Biochemist: The target is an alphaproteobacterial flavin reductase (NADH): MAEGGPTLSSPLQTGFRSAMRRLSSAVGVVTAHSPQGAVGMAATSITSLTMDPPTLLLCVNRSNSFHARMAQDELFAVNLLSDHQRDISIAFGGAMRHEDRFTVGRWGEDDHGLPWLEEAQANLTCRVAKLVPYGTHTVVIAGIEAVRVAETISPLIYQDGSYL

The starting binder is a nanobody, numbered sequentially along its chain: QLQLVESGGGLVQAGGSMRLSCAASGTILDFYMGWHRQAPGKQRELVARILGTWIKYDDSVKGRFTISRDNTKNTVYLQMNSLKVEDTAVYYCAAIGVIFDLPTVTTEDYWGQGTQVTVSS

The two are predicted to dock like this:
């Protein structure tokens, strides 16, 4: 079985994938700084955790270069995409080389200089509170330090291999 | 699964023009579309890519080639002007989609069978 294309899956893995494809997910792009400049990746695993204090989590593949930015007390941003921003999702989902991604879309910054996507549904500045490694992924738990939201709810949604 | 069929290749004199087309069996809205080429004895190389309004060209074709797409016809085009002998190659249409299989993001590549472009001196 070759990496870089689909691997053969067990019957349980195939069933699990089929089940999860029924789940609609809002698409986000998570962004951070690195010594080489801004970095980011697309994600659908963004989930609210608790309100006290305001906290979210997401799952980051340990093989994704973005993972190197996830350490205790480090800052990153969550940018929830608007329904007209699927090209940004595709770029940050791996279709574009890392160095070209931030040329798609218009990017501002938060008070810390973190990339904040203009016209996004929401931008959240997050600080890593806890990292829980599990197999191929790390669950990143992060407290919210700043929020901007769009006036109208019109999110980019992904379901069953397609954008809605 | 997306199927891609190239057309428009053939023989052309140096300095001439040619337009390649790539018809997709379904919507291309969710795909990063591109043209690649492979000359005899060389590795396949990127010629042009298009995603939304973003376009990238290989330096060797800038100013001479234009990529475009018609989303209503699910077709991608490559207009090739001022052709040179070194443009001789098999040209392949490609589509790259992004798949979110929780919690993993992957890409899925689709390729056409290629069309031969031969530029004679």
């Amino acid at each position: 079985m070759a990496e870089g294309g689909p691997t053969l899956s067990s019957p349980l893995q195939t069933g699990f994938r089929s089940a999860m494809r029924r789940l609609s997910s809002a698409v986000g792009v998570v962004t951070a700084h690195s010594p080489q400049g801004a970095v980011g990746m697309a994600a659908t695993s963004i989930t609210s955790l608790t309100m006290d204090p305001p906290t979210l989590l997401l799952c980051v593949n340990r093989s994704n270069s973005f993972h190197a930015r996830m350490a205790q007390d480090e800052l990153f941003a969550v940018n929830l995409l608007s329904d007209h921003q699927r090209d940004i999702s595709i770029a940050f989902g791996g279709a574009m080389r890392h160095e070209d991604r931030f040329t798609v879309g218009r990017w501002g910054e938060d008070d810390h200089g973190l990339p904040w996507l203009e016209e996004a549904q929401a931008n959240l500045t997050c600080r890593v509170a806890k990292l829980v490694p599990y197999g191929t992924h790390t669950v990143v738990i992060a407290g919210i330090e700043a929020v901007r939201v769009a006036e109208t709810i019109s999110p980019l949604i992904y379901q069953d291999g397609s954008y809605l | 699964q997306l199927q891609l069929v190239e057309s428009g290749g053939g023989l052309v004199q140096a300095g001439g023009s040619m337009r390649l087309s790539c018809a997709a069996s379904g919507t291309i809205l969710d795909f990063y579309m591109g043209w690649h080429r492979q000359a005899p004895g060389k590795q396949r190389e990127l010629v042009a890519r298009i995603l939304g309004t973003w376009i990238k060209y290989d330096d060797s074709v800038k100013g001479r080639f234009t990529i475009s797409r018609d989303n209503t016809k699910n077709t991608v085009y490559l207009q090739m002007n001022s052709l040179k002998v070194e443009d001789t190659a098999v040209y392949y249409c490609a589509a790259i989609g992004v798949i979110f299989d929780l919690p993993t993001v992957t890409t899925e590549d689709y390729w056409g069978q290629g069309t031969q472009v031969t530029v004679s001196s």

Where does it sit?

Structural biologist: Its CDR1 and CDR2 loops cover the target's stretch from Arg86 to Val104, while CDR3 extends to target Ala42 through Ser45, His137 and Tyr158. Every structure and binding effect here is a computed prediction, with nothing measured.

Biochemist: Does swapping nanobody aspartate 30 to lysine, phenylalanine 100 to methionine and aspartate 101 to leucine weaken or strengthen association?

Structural biologist: It strengthens predicted association. Asp101 has no stable partner, whereas Leu101 lies against target Arg17 and Met20, plausibly adding nonpolar contact along that helix. Met100 exchanges target Ala42 and Ala43 for Val27 and Tyr163, and Lys30 trades a salt bridge with target Arg86 for a hydrogen bond to Gly161's backbone. The swaps are judged together, and this mutant becomes the template, the best design so far, on which further swaps are made.

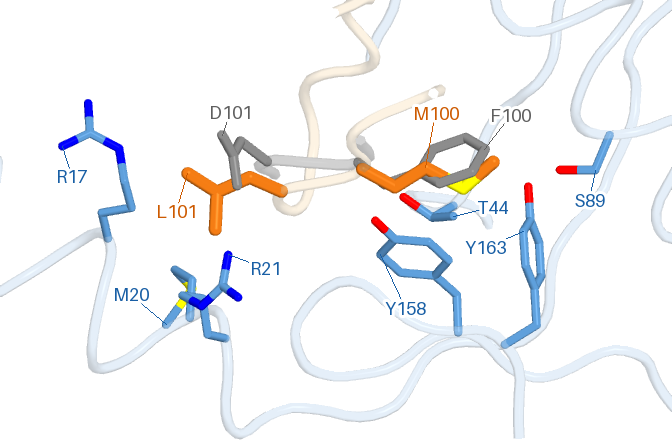
Phenylalanine 100 to methionine and aspartate 101 to leucine, with old side chains gray, new ones orange, and target residues, including Arg17, Met20 and Tyr158, blue. The close-ups each come from a single predicted structure, whose polar contacts are dashed; the description keeps to bonds found in a majority of the models.

Biochemist: Does proline 103 to leucine compromise recognition?

Structural biologist: No, predicted recognition improves. Leu103 keeps proline's contacts with target Cys59 and His137, adds Ser45, and forms a backbone hydrogen bond to His137. Proline lacks an amide hydrogen, so freeing the backbone may be what helps. Neighbouring Leu102 shifts from target Thr44 and Ser45 to Phe16. This is the new template.

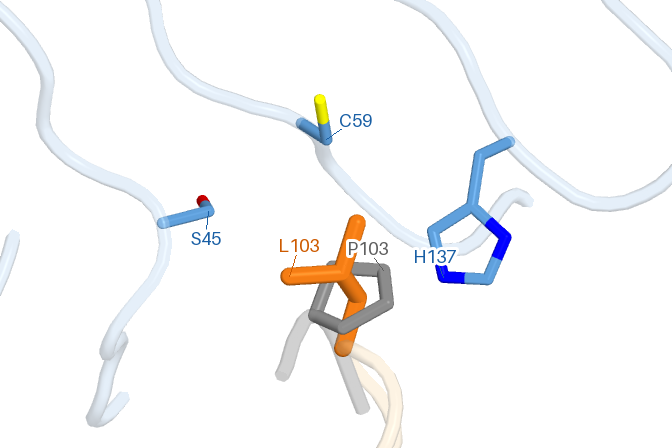
Proline 103 to leucine, beside target Ser45, Cys59 and His137.

Biochemist: Is valine 98 to methionine with valine 105 to leucine a gain or a loss?

Structural biologist: A large predicted loss, with no reliable placement of the nanobody. In the template, both valines rest against target Gly93, and Val98 also meets Ile90. Longer side chains may not fit so close to the helix, though either swap could be responsible.

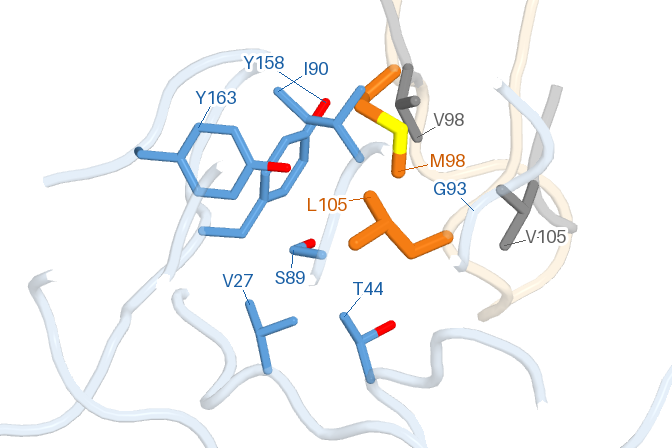
Valine 98 to methionine and valine 105 to leucine, near target Ile90 and Gly93.

Biochemist: Does glycine 52 to tyrosine with methionine 100 to leucine strengthen binding?

Structural biologist: No, modelled binding gets weaker. Tyr52 lies against target Arg86 and Asp87, where glycine only grazes Asp87. Leu100 loses target Tyr163 but adds a backbone hydrogen bond to Thr44. These contacts don't readily explain the decline, and the template stays.

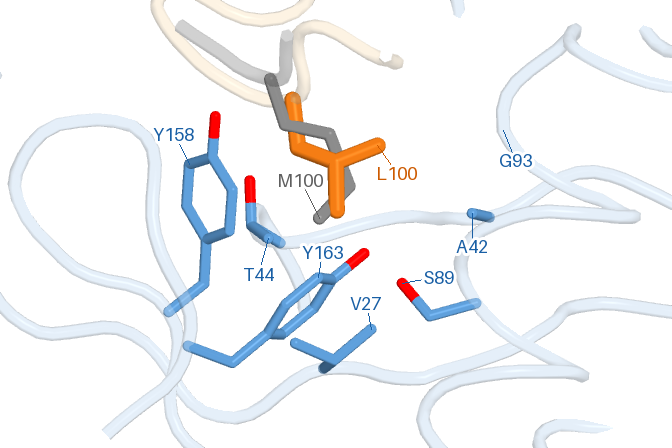
Methionine 100 to leucine, among target Val27, Thr44, Tyr158 and Tyr163.

Biochemist: Does methionine 100 to phenylalanine with leucine 103 to asparagine weaken or strengthen association?

Structural biologist: It strengthens it, by prediction. Phe100 regains target Ala42 and Ala43 in place of Val27 and Tyr163. Asn103 keeps the backbone bond to target His137, and nanobody Thr104 gains a hydrogen bond to that histidine. The flat ring may suit the small alanines, or asparagine may let its neighbour settle. Both swaps enter the template.

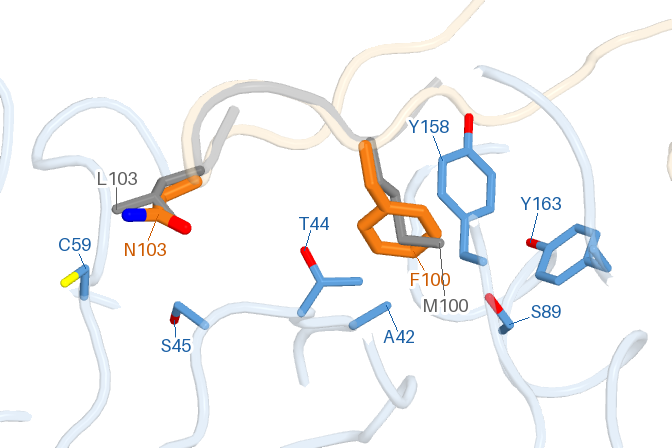
Methionine 100 to phenylalanine and leucine 103 to asparagine, with target Ala42, Ser45, Cys59 and Tyr158.

Biochemist: Does isoleucine 96 to valine with threonine 104 to leucine compromise recognition?

Structural biologist: Yes, predicted recognition suffers. Val96 still touches target Ala95, but Leu104 has no hydroxyl to maintain threonine's hydrogen bonds with target Asn61 and His137. That seems the likelier cause, although it isn't isolated, and nanobody Arg49 also comes close to the like-charged target Arg97.

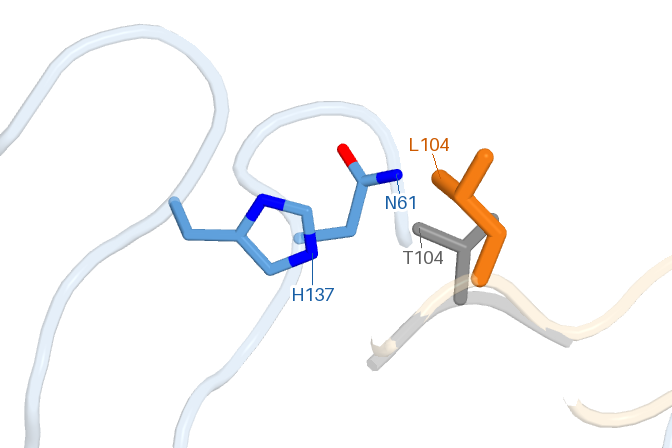
Threonine 104 to leucine, beside target Asn61 and His137.

Biochemist: Take isoleucine 96 to leucine, phenylalanine 100 to lysine and threonine 104 to serine. Gain or loss?

Structural biologist: A heavy computed loss, leaving no trustworthy bound arrangement. In the template, Phe100 nestles among target Ala42, Ala43, Thr44 and Tyr158, and burying a charge there would probably be costly. Disturbing Ile96's packing or Thr104's hydrogen bonds could also contribute.

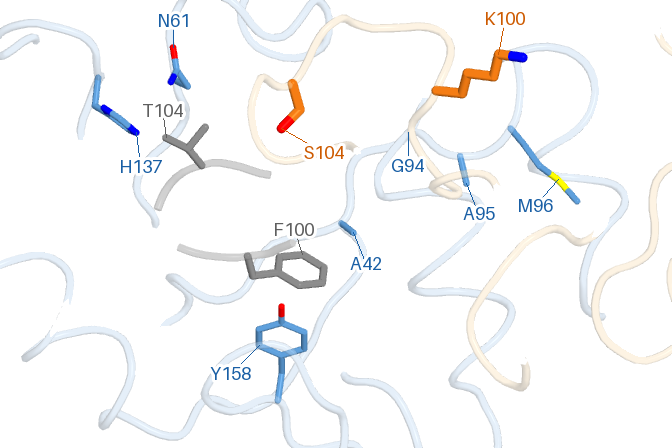
Phenylalanine 100 to lysine and threonine 104 to serine, laid onto the template's pose near target Ala42, Asn61, His137 and Tyr158.

Biochemist: Does tyrosine 32 to valine strengthen binding?

Structural biologist: No, expected binding stays about the same. Val32 keeps target Ala95 but loses Met96, suggesting that the ring's extra reach matters little. The template keeps its tyrosine.

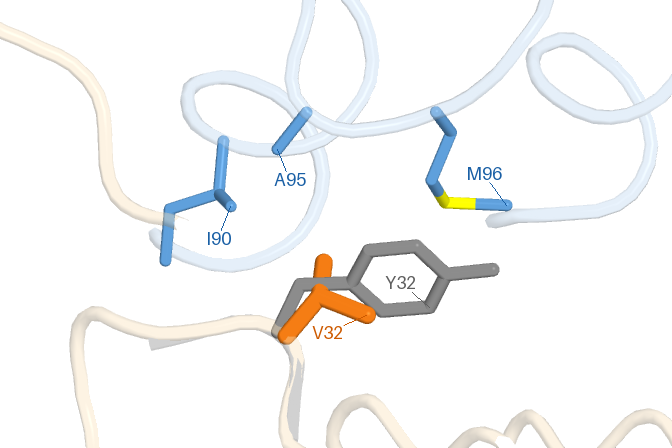
Tyrosine 32 to valine, near target Ile90, Ala95 and Met96.

Biochemist: What does glycine 52 to serine with valine 98 to aspartate do to association?

Structural biologist: It weakens predicted association sharply, and no dependable complex emerges. Gly52 only brushes target Asp87, while Val98 sits on Ile90 and Gly93, where a carboxylate would presumably shed water without compensation. Both mutants replacing Val98 fare badly, though each carries a second swap.

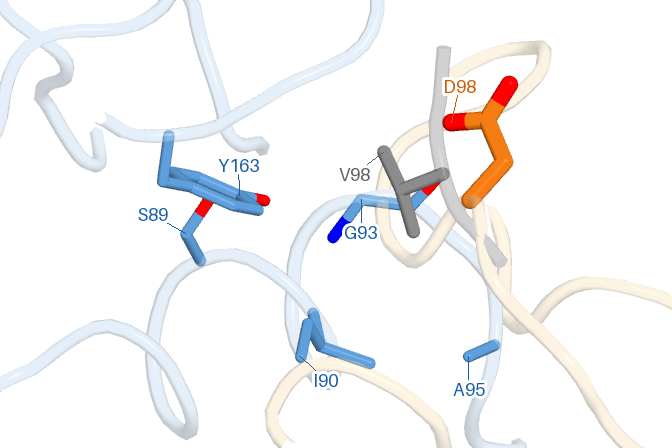
Valine 98 to aspartate, laid onto the template's pose beside target Ile90 and Gly93.

Biochemist: Does isoleucine 99 to valine compromise recognition?

Structural biologist: No, modelled recognition is essentially unaffected. Either residue merely skims target Tyr158, so the missing carbon probably has little to do. The template is unchanged.

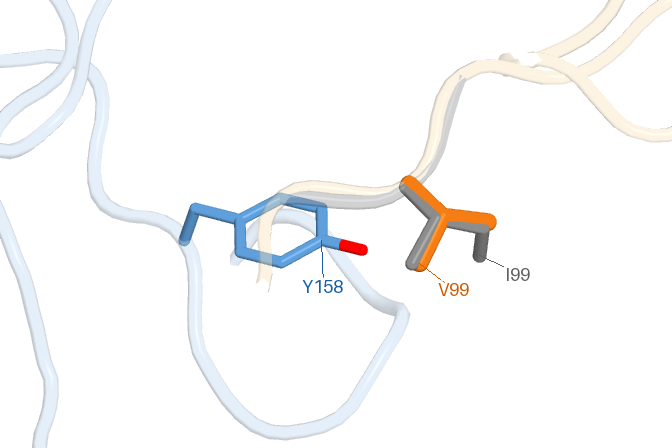
Isoleucine 99 to valine, beside target Tyr158.

Biochemist: Is combining aspartate, tyrosine and leucine in CDR1 a gain or a loss? I mean lysine 30 to aspartate, phenylalanine 31 to tyrosine and tyrosine 32 to leucine.

Structural biologist: Seemingly a wash in the prediction, so none is kept. Asp30 recovers the salt bridge with target Arg86, while nanobody Leu29 loses its backbone bond to that arginine. Either ring at 31 scarcely reaches target Ile90, and Leu32 covers target Ala95 and Met96 as tyrosine does.

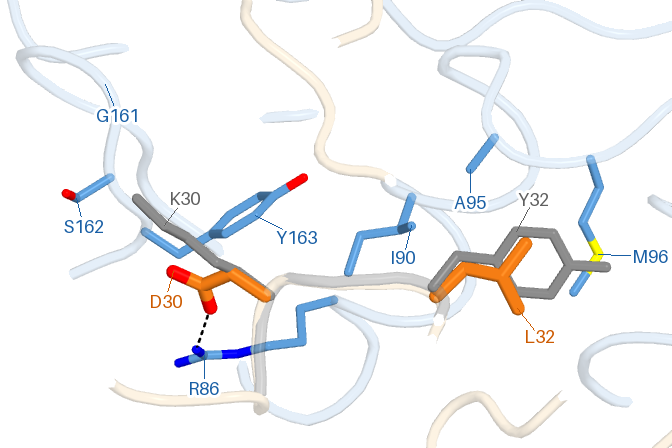
Lysine 30 to aspartate and tyrosine 32 to leucine, with target Arg86, Ala95, Met96 and Tyr163.

Biochemist: Does lysine 30 to aspartate with tryptophan 54 to phenylalanine strengthen binding?

Structural biologist: No, computed binding hardly moves, and the template stands. Asp30 again pairs with target Arg86. Phe54 lacks tryptophan's hydrogen bond to target Thr103 but touches that residue along with Met96, Asp100 and Val104, so a smaller aromatic ring appears sufficient.

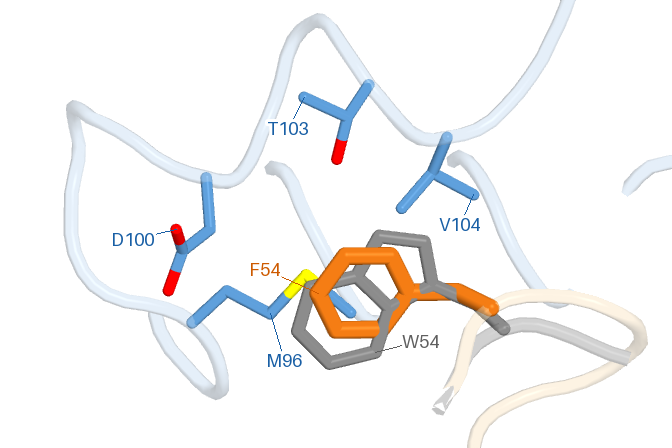
Tryptophan 54 to phenylalanine, among target Met96, Asp100, Thr103 and Val104.

Biochemist: Does leucine 102 to methionine weaken or strengthen association?

Structural biologist: It is predicted to do neither. Both hydrophobic side chains lean on target Phe16 and Met20. The mutant adds a backbone hydrogen bond to target His137 without evident benefit, so leucine stays.

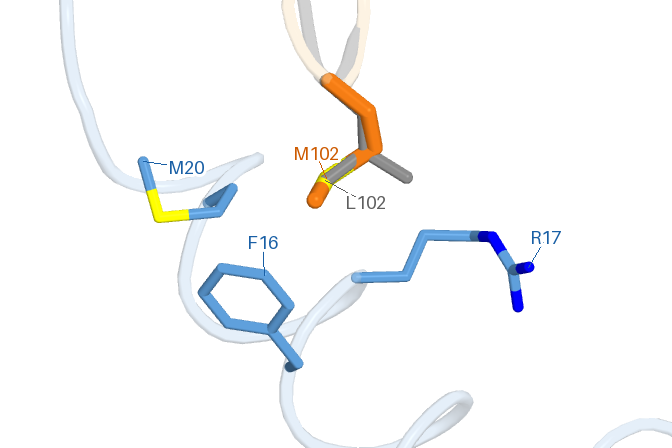
Leucine 102 to methionine, near target Phe16, Arg17 and Met20.

Biochemist: Does lysine 30 to aspartate alone compromise recognition?

Structural biologist: No, predicted recognition holds steady. The salt bridge to target Arg86 may offset two lost hydrogen bonds, from Lys30 to target Gly161 and from Leu29 to target Arg86. Either residue contacts target Tyr163. Lysine remains, but it probably doesn't account for the first mutant's gain.

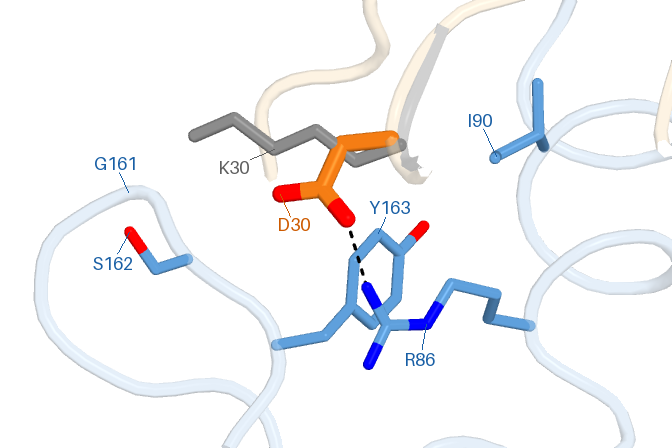
Lysine 30 to aspartate, with target Arg86, Gly161 and Tyr163.

Biochemist: Is tyrosine 32 to leucine by itself a gain or a loss?

Structural biologist: Seemingly neither, as modelled. Leucine preserves the contacts with target Ala95 and Met96. As with valine, the implication is that this nonpolar patch needs no aromatic partner.

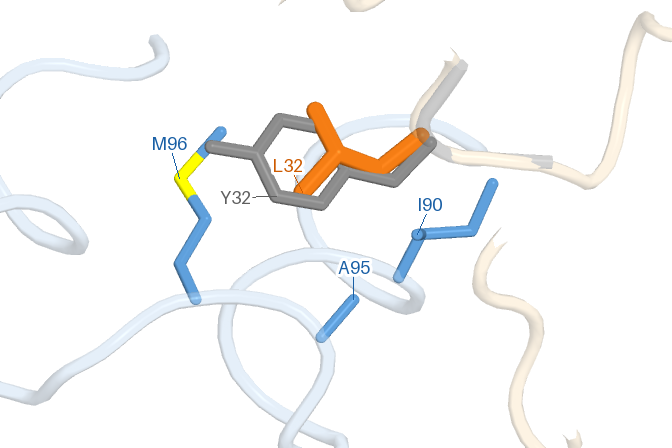
Tyrosine 32 to leucine, beside target Ile90, Ala95 and Met96.

Biochemist: Which design comes out best overall?

Structural biologist: The fifth mutant, predicted to bind far better than the start. Its net swaps are aspartate 30 to lysine, aspartate 101 to leucine and proline 103 to asparagine.

Its sequence is: QLQLVESGGGLVQAGGSMRLSCAASGTILKFYMGWHRQAPGKQRELVARILGTWIKYDDSVKGRFTISRDNTKNTVYLQMNSLKVEDTAVYYCAAIGVIFLLNTVTTEDYWGQGTQVTVSS

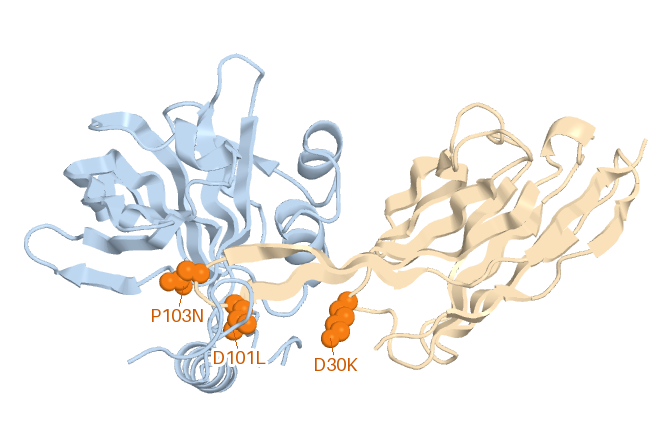
The whole final complex, with the target pale blue, the binder pale orange, and side chains that differ from the start as orange spheres.

Biochemist: What does this target want from a binder?

Structural biologist: The predictions favor a CDR3 that combines close nonpolar packing with a few hydrogen bonds. That means compact valines at 98 and 105 against target Gly93, phenylalanine at 100 between target Ala42 and Tyr158, and hydrophobic residues at 101 and 102 along the helix bearing target Met20. They also favor a residue at 103 whose backbone can bond to target His137, and threonine at 104 for target Asn61 and His137.

Elsewhere they are more permissive, accepting either charge at 30, tyrosine, leucine or valine at 32, tryptophan or phenylalanine at 54, and isoleucine or valine at 99. They argue against proline at 103 and, less certainly because those swaps come in combinations, against charge at 98, 100 or 101, extra bulk at 52, 98 or 105, and losing the hydroxyl at 104.